Shaping an antibody against a plant repeat protein

The target is a pentatricopeptide repeat-containing protein from rosids, a group of flowering plants, and the sequence here may be just one domain. The binding site is mostly helical, with a few loop residues, and mixes hydrophobic and charged side chains.

Target sequence: MSDKNVLTWTAMVTGLAIHGRGKEAIRLLDLMRVCDVKPNAVTFSSLFSACCHAGLVEEGLGLFDNMKSKWDLEPNIQHYGCIVDLLGRAGHLNEAYEFIMGMPVKPDAILWRSLLSACNVHEDVVMVRRWGRSSSSYSQS

The binder is an antibody's paired variable domains, starting from: VH: QVQLVQSGGGVVQPGRSLKLSCLASGYTFTYSWMNWVKQRPGRGLEWIGRIWPSINLIHYNQDFKDRFTISRDKSKNTLYLQMNSLRPEDTAVYYCARLYNDGLADWGQGTLVTVSS VL: DIQMTQSPSTLSASVGDRVTITCKASENIDYKLSWYQQKPGKAPKLLIYGASSLQTGVPSRFSGSGSGTDFTLTISSLQPDDFATYYCGQNYGPTITFGQGTKVEVK

Predicted structure:
Amino acid sequence: MSDKNVLTWTAMVTGLAIHGRGKEAIRLLDLMRVCDVKPNAVTFSSLFSACCHAGLVEEGLGLFDNMKSKWDLEPNIQHYGCIVDLLGRAGHLNEAYEFIMGMPVKPDAILWRSLLSACNVHEDVVMVRRWGRSSSSYSQS
Amino acid sequence: QVQLVQSGGGVVQPGRSLKLSCLASGYTFTYSWMNWVKQRPGRGLEWIGRIWPSINLIHYNQDFKDRFTISRDKSKNTLYLQMNSLRPEDTAVYYCARLYNDGLADWGQGTLVTVSS
Amino acid sequence: DIQMTQSPSTLSASVGDRVTITCKASENIDYKLSWYQQKPGKAPKLLIYGASSLQTGVPSRFSGSGSGTDFTLTISSLQPDDFATYYCGQNYGPTITFGQGTKVEVK
């Protein structure tokens, strides 16, 4: 498969995502499979953005499930961050915190700030305190 | 209120397989780290691995990765441990546990697996 | 993997004693240390999480302290119900590892 084909499909996914057409963006992934075009890490980042913007929590979680099982792609820190953002926007703040604590890559300061931003939106003071304790060692680097 | 009910243990011969079950209730199963822990008779605790069920994200202790498989059925709120090529040293009580508050806050009652003959 | 070393392995004590159990991590684990109590034939029970936070329903005679690599569980006045085995466990990385356990038994 040509890299230009993946870039074109990914640009289409991104375009649908910024216009709030999350379900159509997800259907493009199915079309990529039918057309024998392998998605890459950027394709999935765009799909997760589409899910976050459209409030498609279960669909986004399903896409993450498929990255390794269906496409043999290892999620990176940005993809884990998308799951945190998805859970946080849906108000699952406790679950987002617990996810960070057990994920197989070390969280960075940007990830923790994303959770804090979600806590402020949902006015969750308990999570702000937990964030402060958990992020102290990362903020110094 | 959180309950983890285990089943599927028993006595098996070396080289055989066994699948353990852990039925979860009282919390959102799919949005929690679920763990398996081994304890040999008279020994300490040994972590096998964990799963985040909603995305099937699994991380293993390397000592178990080749023979043990963690899985789940989201519709049944059930966690599984598939144990293959069993050895006498796999004789142990196996616990499922939920990670919460930065610790293993909720535990199943344990399932005894005996590998002998 | 992060190794957890507990001391002592066995501790003989009487009701009313102050009991101290230590746990040392092979590398900095910040505050990601938990303490568990286990009685024969029973599942472990979480006592302390985040090094020093008391789990709901755990008596206040239990306390935890430390950060980084050195951690301590203290029972201020041992009760008959406290004769058990105690484990520390870390949850800093993607893997969980436990100390080898400390058995607190009747003197």

Residues are numbered sequentially along each chain, not by an antibody scheme. Every structure and shift in binding here comes from computation, with nothing measured. Each variant is built on, and compared with, the best design so far, called the working design.

Changing heavy-chain tyrosine 31 to asparagine, asparagine 56 to serine and tyrosine 100 to glutamate is predicted to weaken binding. Tyr31 originally hydrogen-bonds to target Glu58 and rests against Leu61, Leu87, His92 and Glu95, while Tyr100 touches target Asn94 and Glu98. The variant has no reliable modelled pose, but a glutamate beside Glu98 could plausibly be repelled.

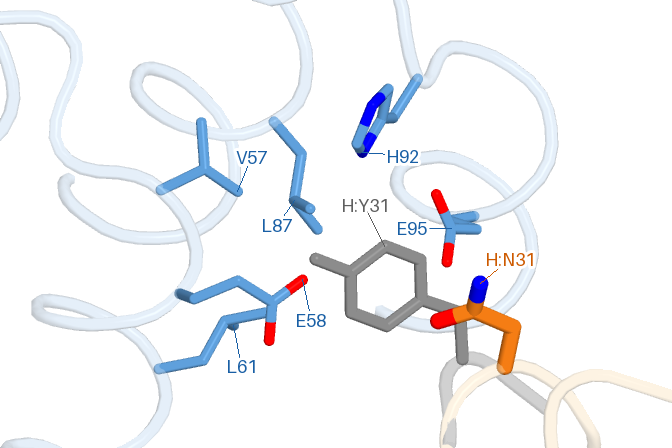
Heavy-chain tyrosine 31 to asparagine near target Glu58 and Glu95, with the old side chain gray, the new one orange and target residues blue. These views use one predicted model apiece and draw its polar contacts as dashes; only those that persist from model to model count as bonds in the text.

With heavy-chain tyrosine 31 to phenylalanine, heavy-chain leucine 99 to tyrosine and light-chain tyrosine 31 to glycine, the binder's hold is expected to loosen. Phenylalanine lacks the hydroxyl for bonding to target Glu58, and the other positions originally just graze the target. The pose is again uncertain, and no single change can be blamed.

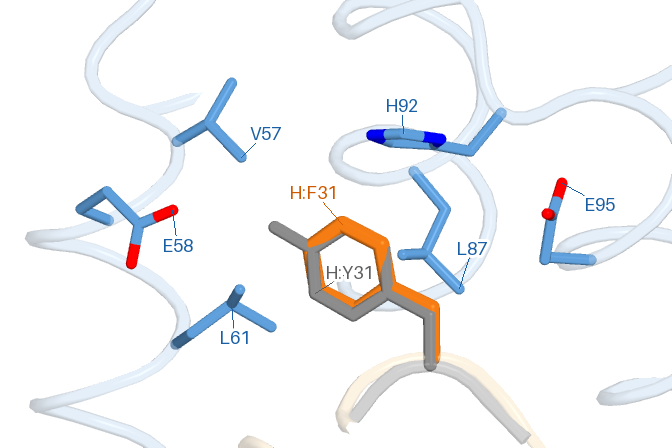
Heavy-chain tyrosine 31 to phenylalanine near target Glu58 and Leu61.

The heavy-chain isoleucine 55 to valine variant is predicted to bind about as tightly as the working design. The shorter side chain loses target Phe99 but keeps Leu61 and Phe64, apparently enough hydrophobic contact. Isoleucine stays.

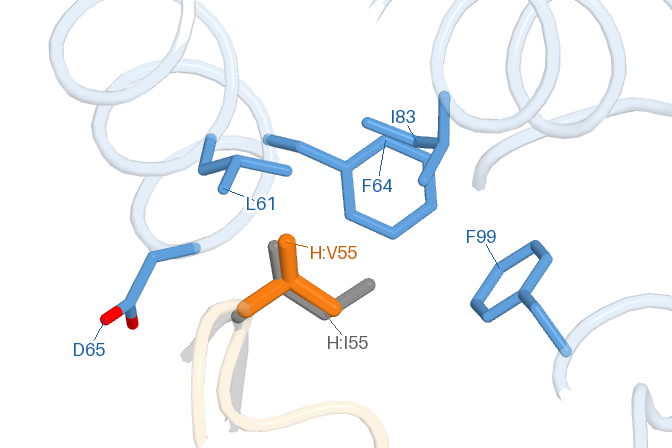
Heavy-chain isoleucine 55 to valine near target Leu61, Phe64 and Phe99.

Computed affinity after heavy-chain tryptophan 33 to phenylalanine stands below the working design's. Tryptophan lies against target Phe99, Gly102 and Met103 and hydrogen-bonds to the backbone of Glu98 and Phe99. Phenylalanine is smaller and has no ring NH to donate, a likely cost, though its pose is unresolved.

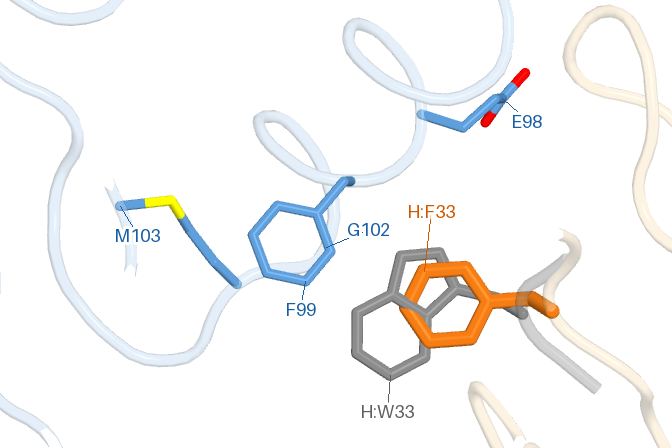
Heavy-chain tryptophan 33 to phenylalanine near target Glu98, Phe99 and Gly102.

Changing heavy-chain tyrosine 100 to arginine greatly improves predicted binding. Tyrosine's hydrogen bond to target Asn94 and its packing give way to a salt bridge with Glu98. Heavy-chain Asp102 also no longer sits near that glutamate's like charge, so better charge pairing probably explains the gain. This becomes the working design.

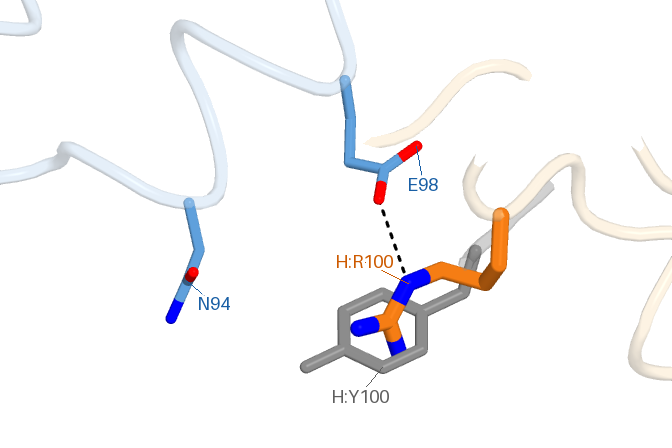
Heavy-chain tyrosine 100 to arginine near target Asn94 and Glu98.

Provided heavy-chain threonine 30 to serine, heavy-chain arginine 100 to tyrosine and light-chain tyrosine 92 to glycine are present, the modelled hold loosens sharply. The salt bridge to target Glu98 reverts to simple packing, and light-chain position 92 lets go of target Lys106. Position 30 makes no lasting contact either way. Given the previous variant, losing arginine is the likeliest cause.

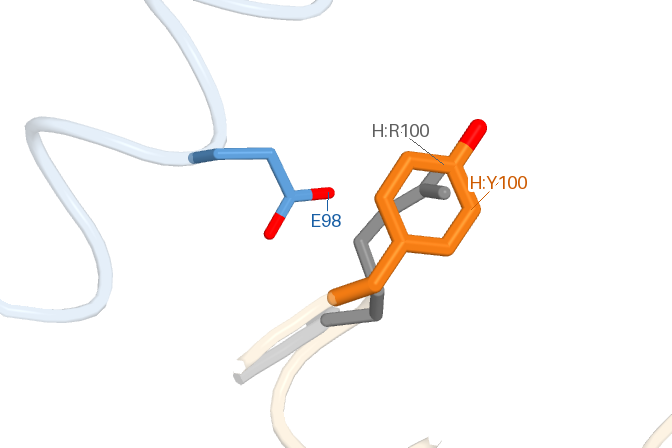
Heavy-chain arginine 100 to tyrosine beside target Glu98.

A variant with heavy-chain serine 54 to tyrosine, leucine 57 to phenylalanine and aspartate 102 to tyrosine is predicted to bind less tightly than the working design. Each new ring finds target contacts: Tyr54 with Glu58 and Leu61, Phe57 with Phe64, Tyr80 and Pro104, and Tyr102 with Met101. But heavy-chain Tyr31 loses Glu58 and His92, and positions 55 and 57 lose Phe99. The added bulk may displace existing contacts.

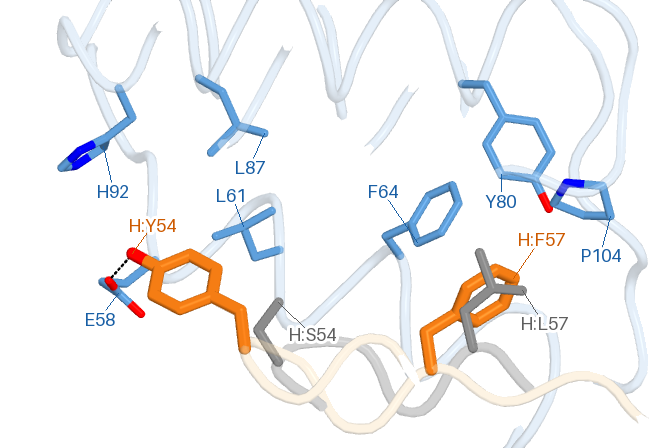
Heavy-chain leucine 57 to phenylalanine and serine 54 to tyrosine near target Glu58, Leu61 and Tyr80.

Expected affinity after heavy-chain asparagine 101 to serine is about level with the working design's. Both residues hydrogen-bond to target Arg130 and, through their own backbone, to Glu98, so the swap alters little. It is set aside.

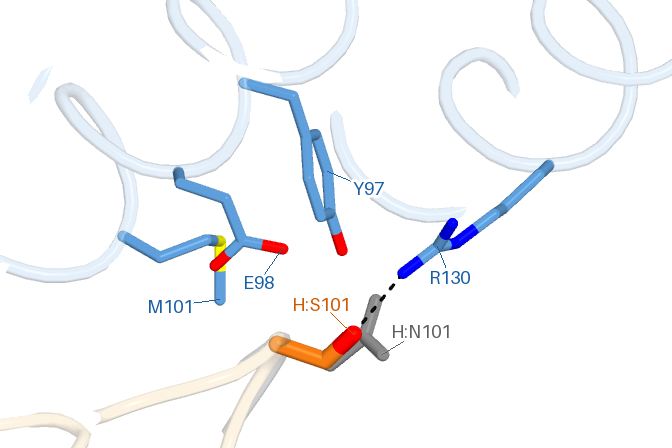
Heavy-chain asparagine 101 to serine near target Glu98 and Arg130.

Together, heavy-chain tyrosine 31 to arginine, serine 54 to alanine and asparagine 101 to serine improve predicted binding. Where tyrosine hydrogen-bonded to target Glu58, arginine forms salt bridges with Glu58 and Glu95 while still touching Leu61. Ala54 settles against Leu61 too, and heavy-chain Lys74 pairs with target Asp65. Ser101 was neutral alone, which points to the other changes without separating them. All three enter the working design.

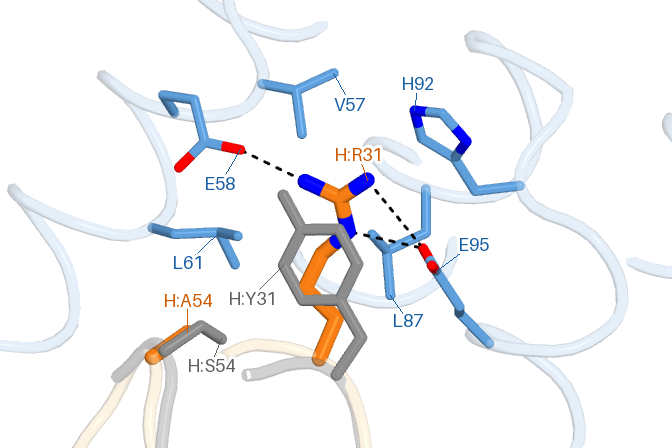
Heavy-chain tyrosine 31 to arginine and serine 54 to alanine near target Glu58, Leu61 and Glu95.

With light-chain tyrosine 92 to phenylalanine, the binder's grip is expected to stay much the same. Tyrosine has by now no stable target contact, and phenylalanine's packing against target Lys106 seems to add little. Tyrosine remains.

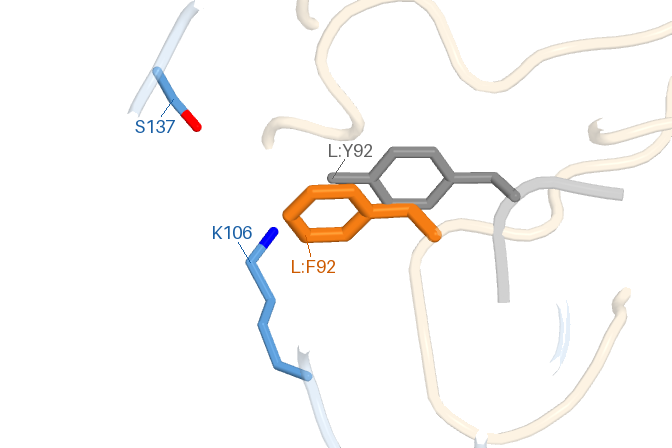
Light-chain tyrosine 92 to phenylalanine near target Lys106 and Ser137.

The heavy-chain arginine 50 to isoleucine variant binds less tightly than the working design, by prediction. Both residues only brush target Gly102, and the light chain even gains hydrogen bonds, so the contacts do not explain the drop. Arginine is kept.

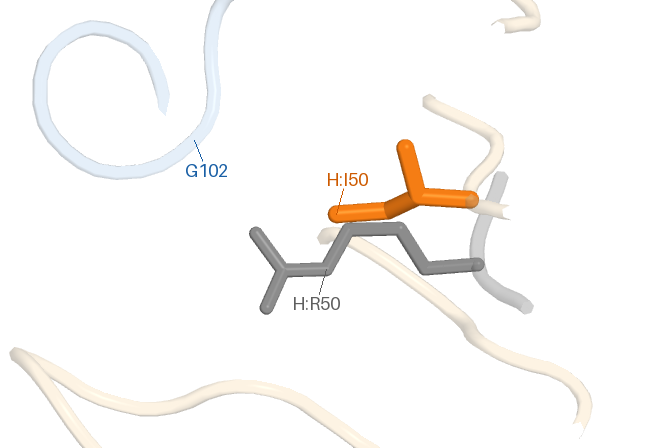
Heavy-chain arginine 50 to isoleucine beside target Gly102.

Computed affinity after light-chain lysine 32 to alanine stands above the working design's. Lysine hydrogen-bonds to target Tyr97 and leans on Met101, whereas alanine hardly reaches Met101. Meanwhile, heavy-chain Trp33 gains packing with target Glu98, Trp52 with Ile83, and His59 a hydrogen bond to the Gly102 backbone. Removing the long side chain may let the heavy chain seat better. Alanine joins the working design.

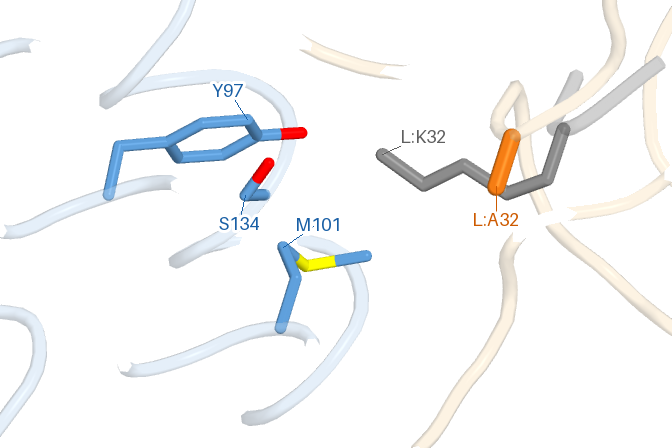
Light-chain lysine 32 to alanine near target Tyr97, Met101 and Ser134.

Combining heavy-chain arginine 31 to leucine with light-chain tyrosine 31 to arginine and glycine 93 to isoleucine weakens predicted binding. Leucine touches target His92 and Glu95 but cannot make salt bridges. The new light-chain arginine finds no steady partner, and Ile93 loses glycine's backbone hydrogen bond with target Met101. Either loss could matter.

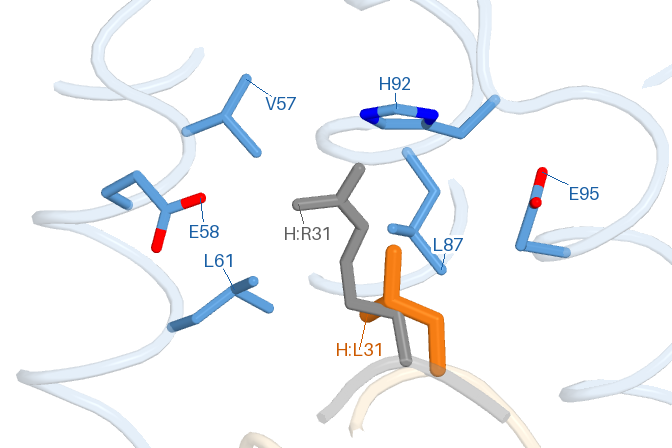
Heavy-chain arginine 31 to leucine near target Glu58, His92 and Glu95.

When light-chain tyrosine 92 to phenylalanine is tried on this newer working design, the modelled hold is about unchanged. Phenylalanine merely skims target Tyr138, where tyrosine had no steady contact, suggesting a peripheral position. The change is not kept.

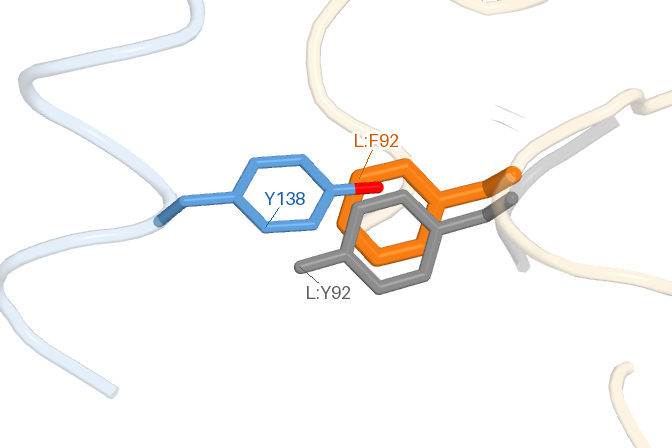
Light-chain tyrosine 92 to phenylalanine beside target Tyr138.

The light-chain proline 94 to leucine variant is expected to bind about as tightly as the working design. Leucine presses on target Gly102 and Pro104, where proline made only glancing contact with that stretch. However, heavy-chain Leu99 loses target Glu98 and Asp102 loses Tyr97, perhaps cancelling the gain. Proline stays.

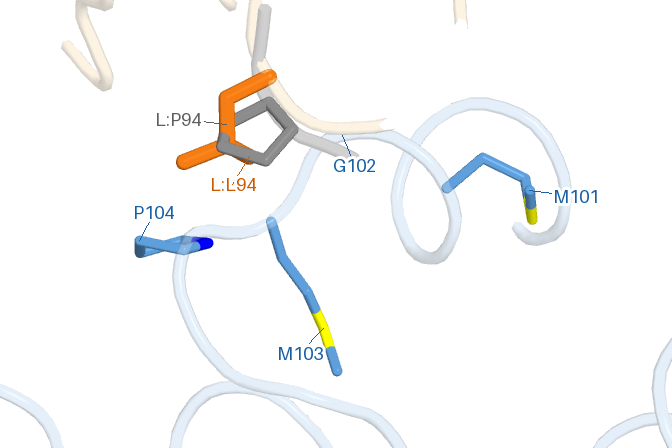
Light-chain proline 94 to leucine near target Gly102 and Pro104.

Predicted affinity after heavy-chain isoleucine 55 to phenylalanine, heavy-chain leucine 57 to methionine and light-chain asparagine 91 to leucine falls far below the working design's. Ile55 and Leu57 together cover target Leu61, Phe64, Tyr80, Phe99 and Pro104, while Asn91 scarcely meets Met101. A ring at 55 might crowd that patch, but without a dependable pose the cause remains open.

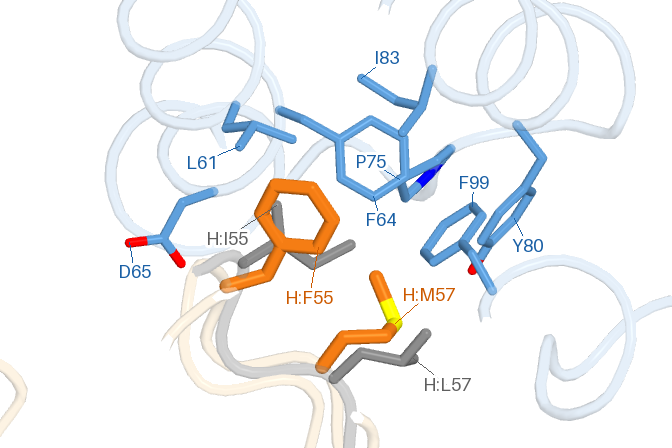
Heavy-chain isoleucine 55 to phenylalanine and leucine 57 to methionine near target Phe64, Tyr80 and Phe99.

The best design overall carries heavy-chain Arg31, Ala54, Arg100 and Ser101 with light-chain Ala32. It is predicted to bind far better than the start, with a confidently modelled interface.

Final sequence: VH: QVQLVQSGGGVVQPGRSLKLSCLASGYTFTRSWMNWVKQRPGRGLEWIGRIWPAINLIHYNQDFKDRFTISRDKSKNTLYLQMNSLRPEDTAVYYCARLRSDGLADWGQGTLVTVSS VL: DIQMTQSPSTLSASVGDRVTITCKASENIDYALSWYQQKPGKAPKLLIYGASSLQTGVPSRFSGSGSGTDFTLTISSLQPDDFATYYCGQNYGPTITFGQGTKVEVK

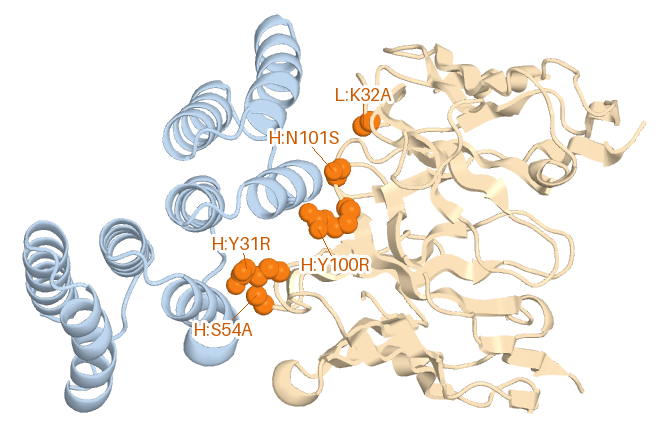
The final complex, with the target pale blue, the binder pale orange and changed side chains as orange spheres.

The predictions favor positive charge facing this target's acidic residues. Heavy-chain Arg100 against Glu98 has the clearest support, while heavy-chain Arg31 pairs with Glu58 and Glu95, and the framework's Arg72 and Lys74 with Asp65. On the hydrophobic patch around target Leu61, Phe64, Tyr80 and Phe99, they favor heavy-chain Trp52 flanked by modest aliphatic side chains at 54, 55 and 57. They also favor keeping heavy-chain Trp33, which bonds to the target backbone, and Arg50, for unclear reasons, along with a small residue at light-chain 32.

The modelled results argue against giving up those arginines, shrinking Trp33 or adding aromatic bulk at heavy-chain 54, 55 and 57, although that bulk was only tried alongside other changes.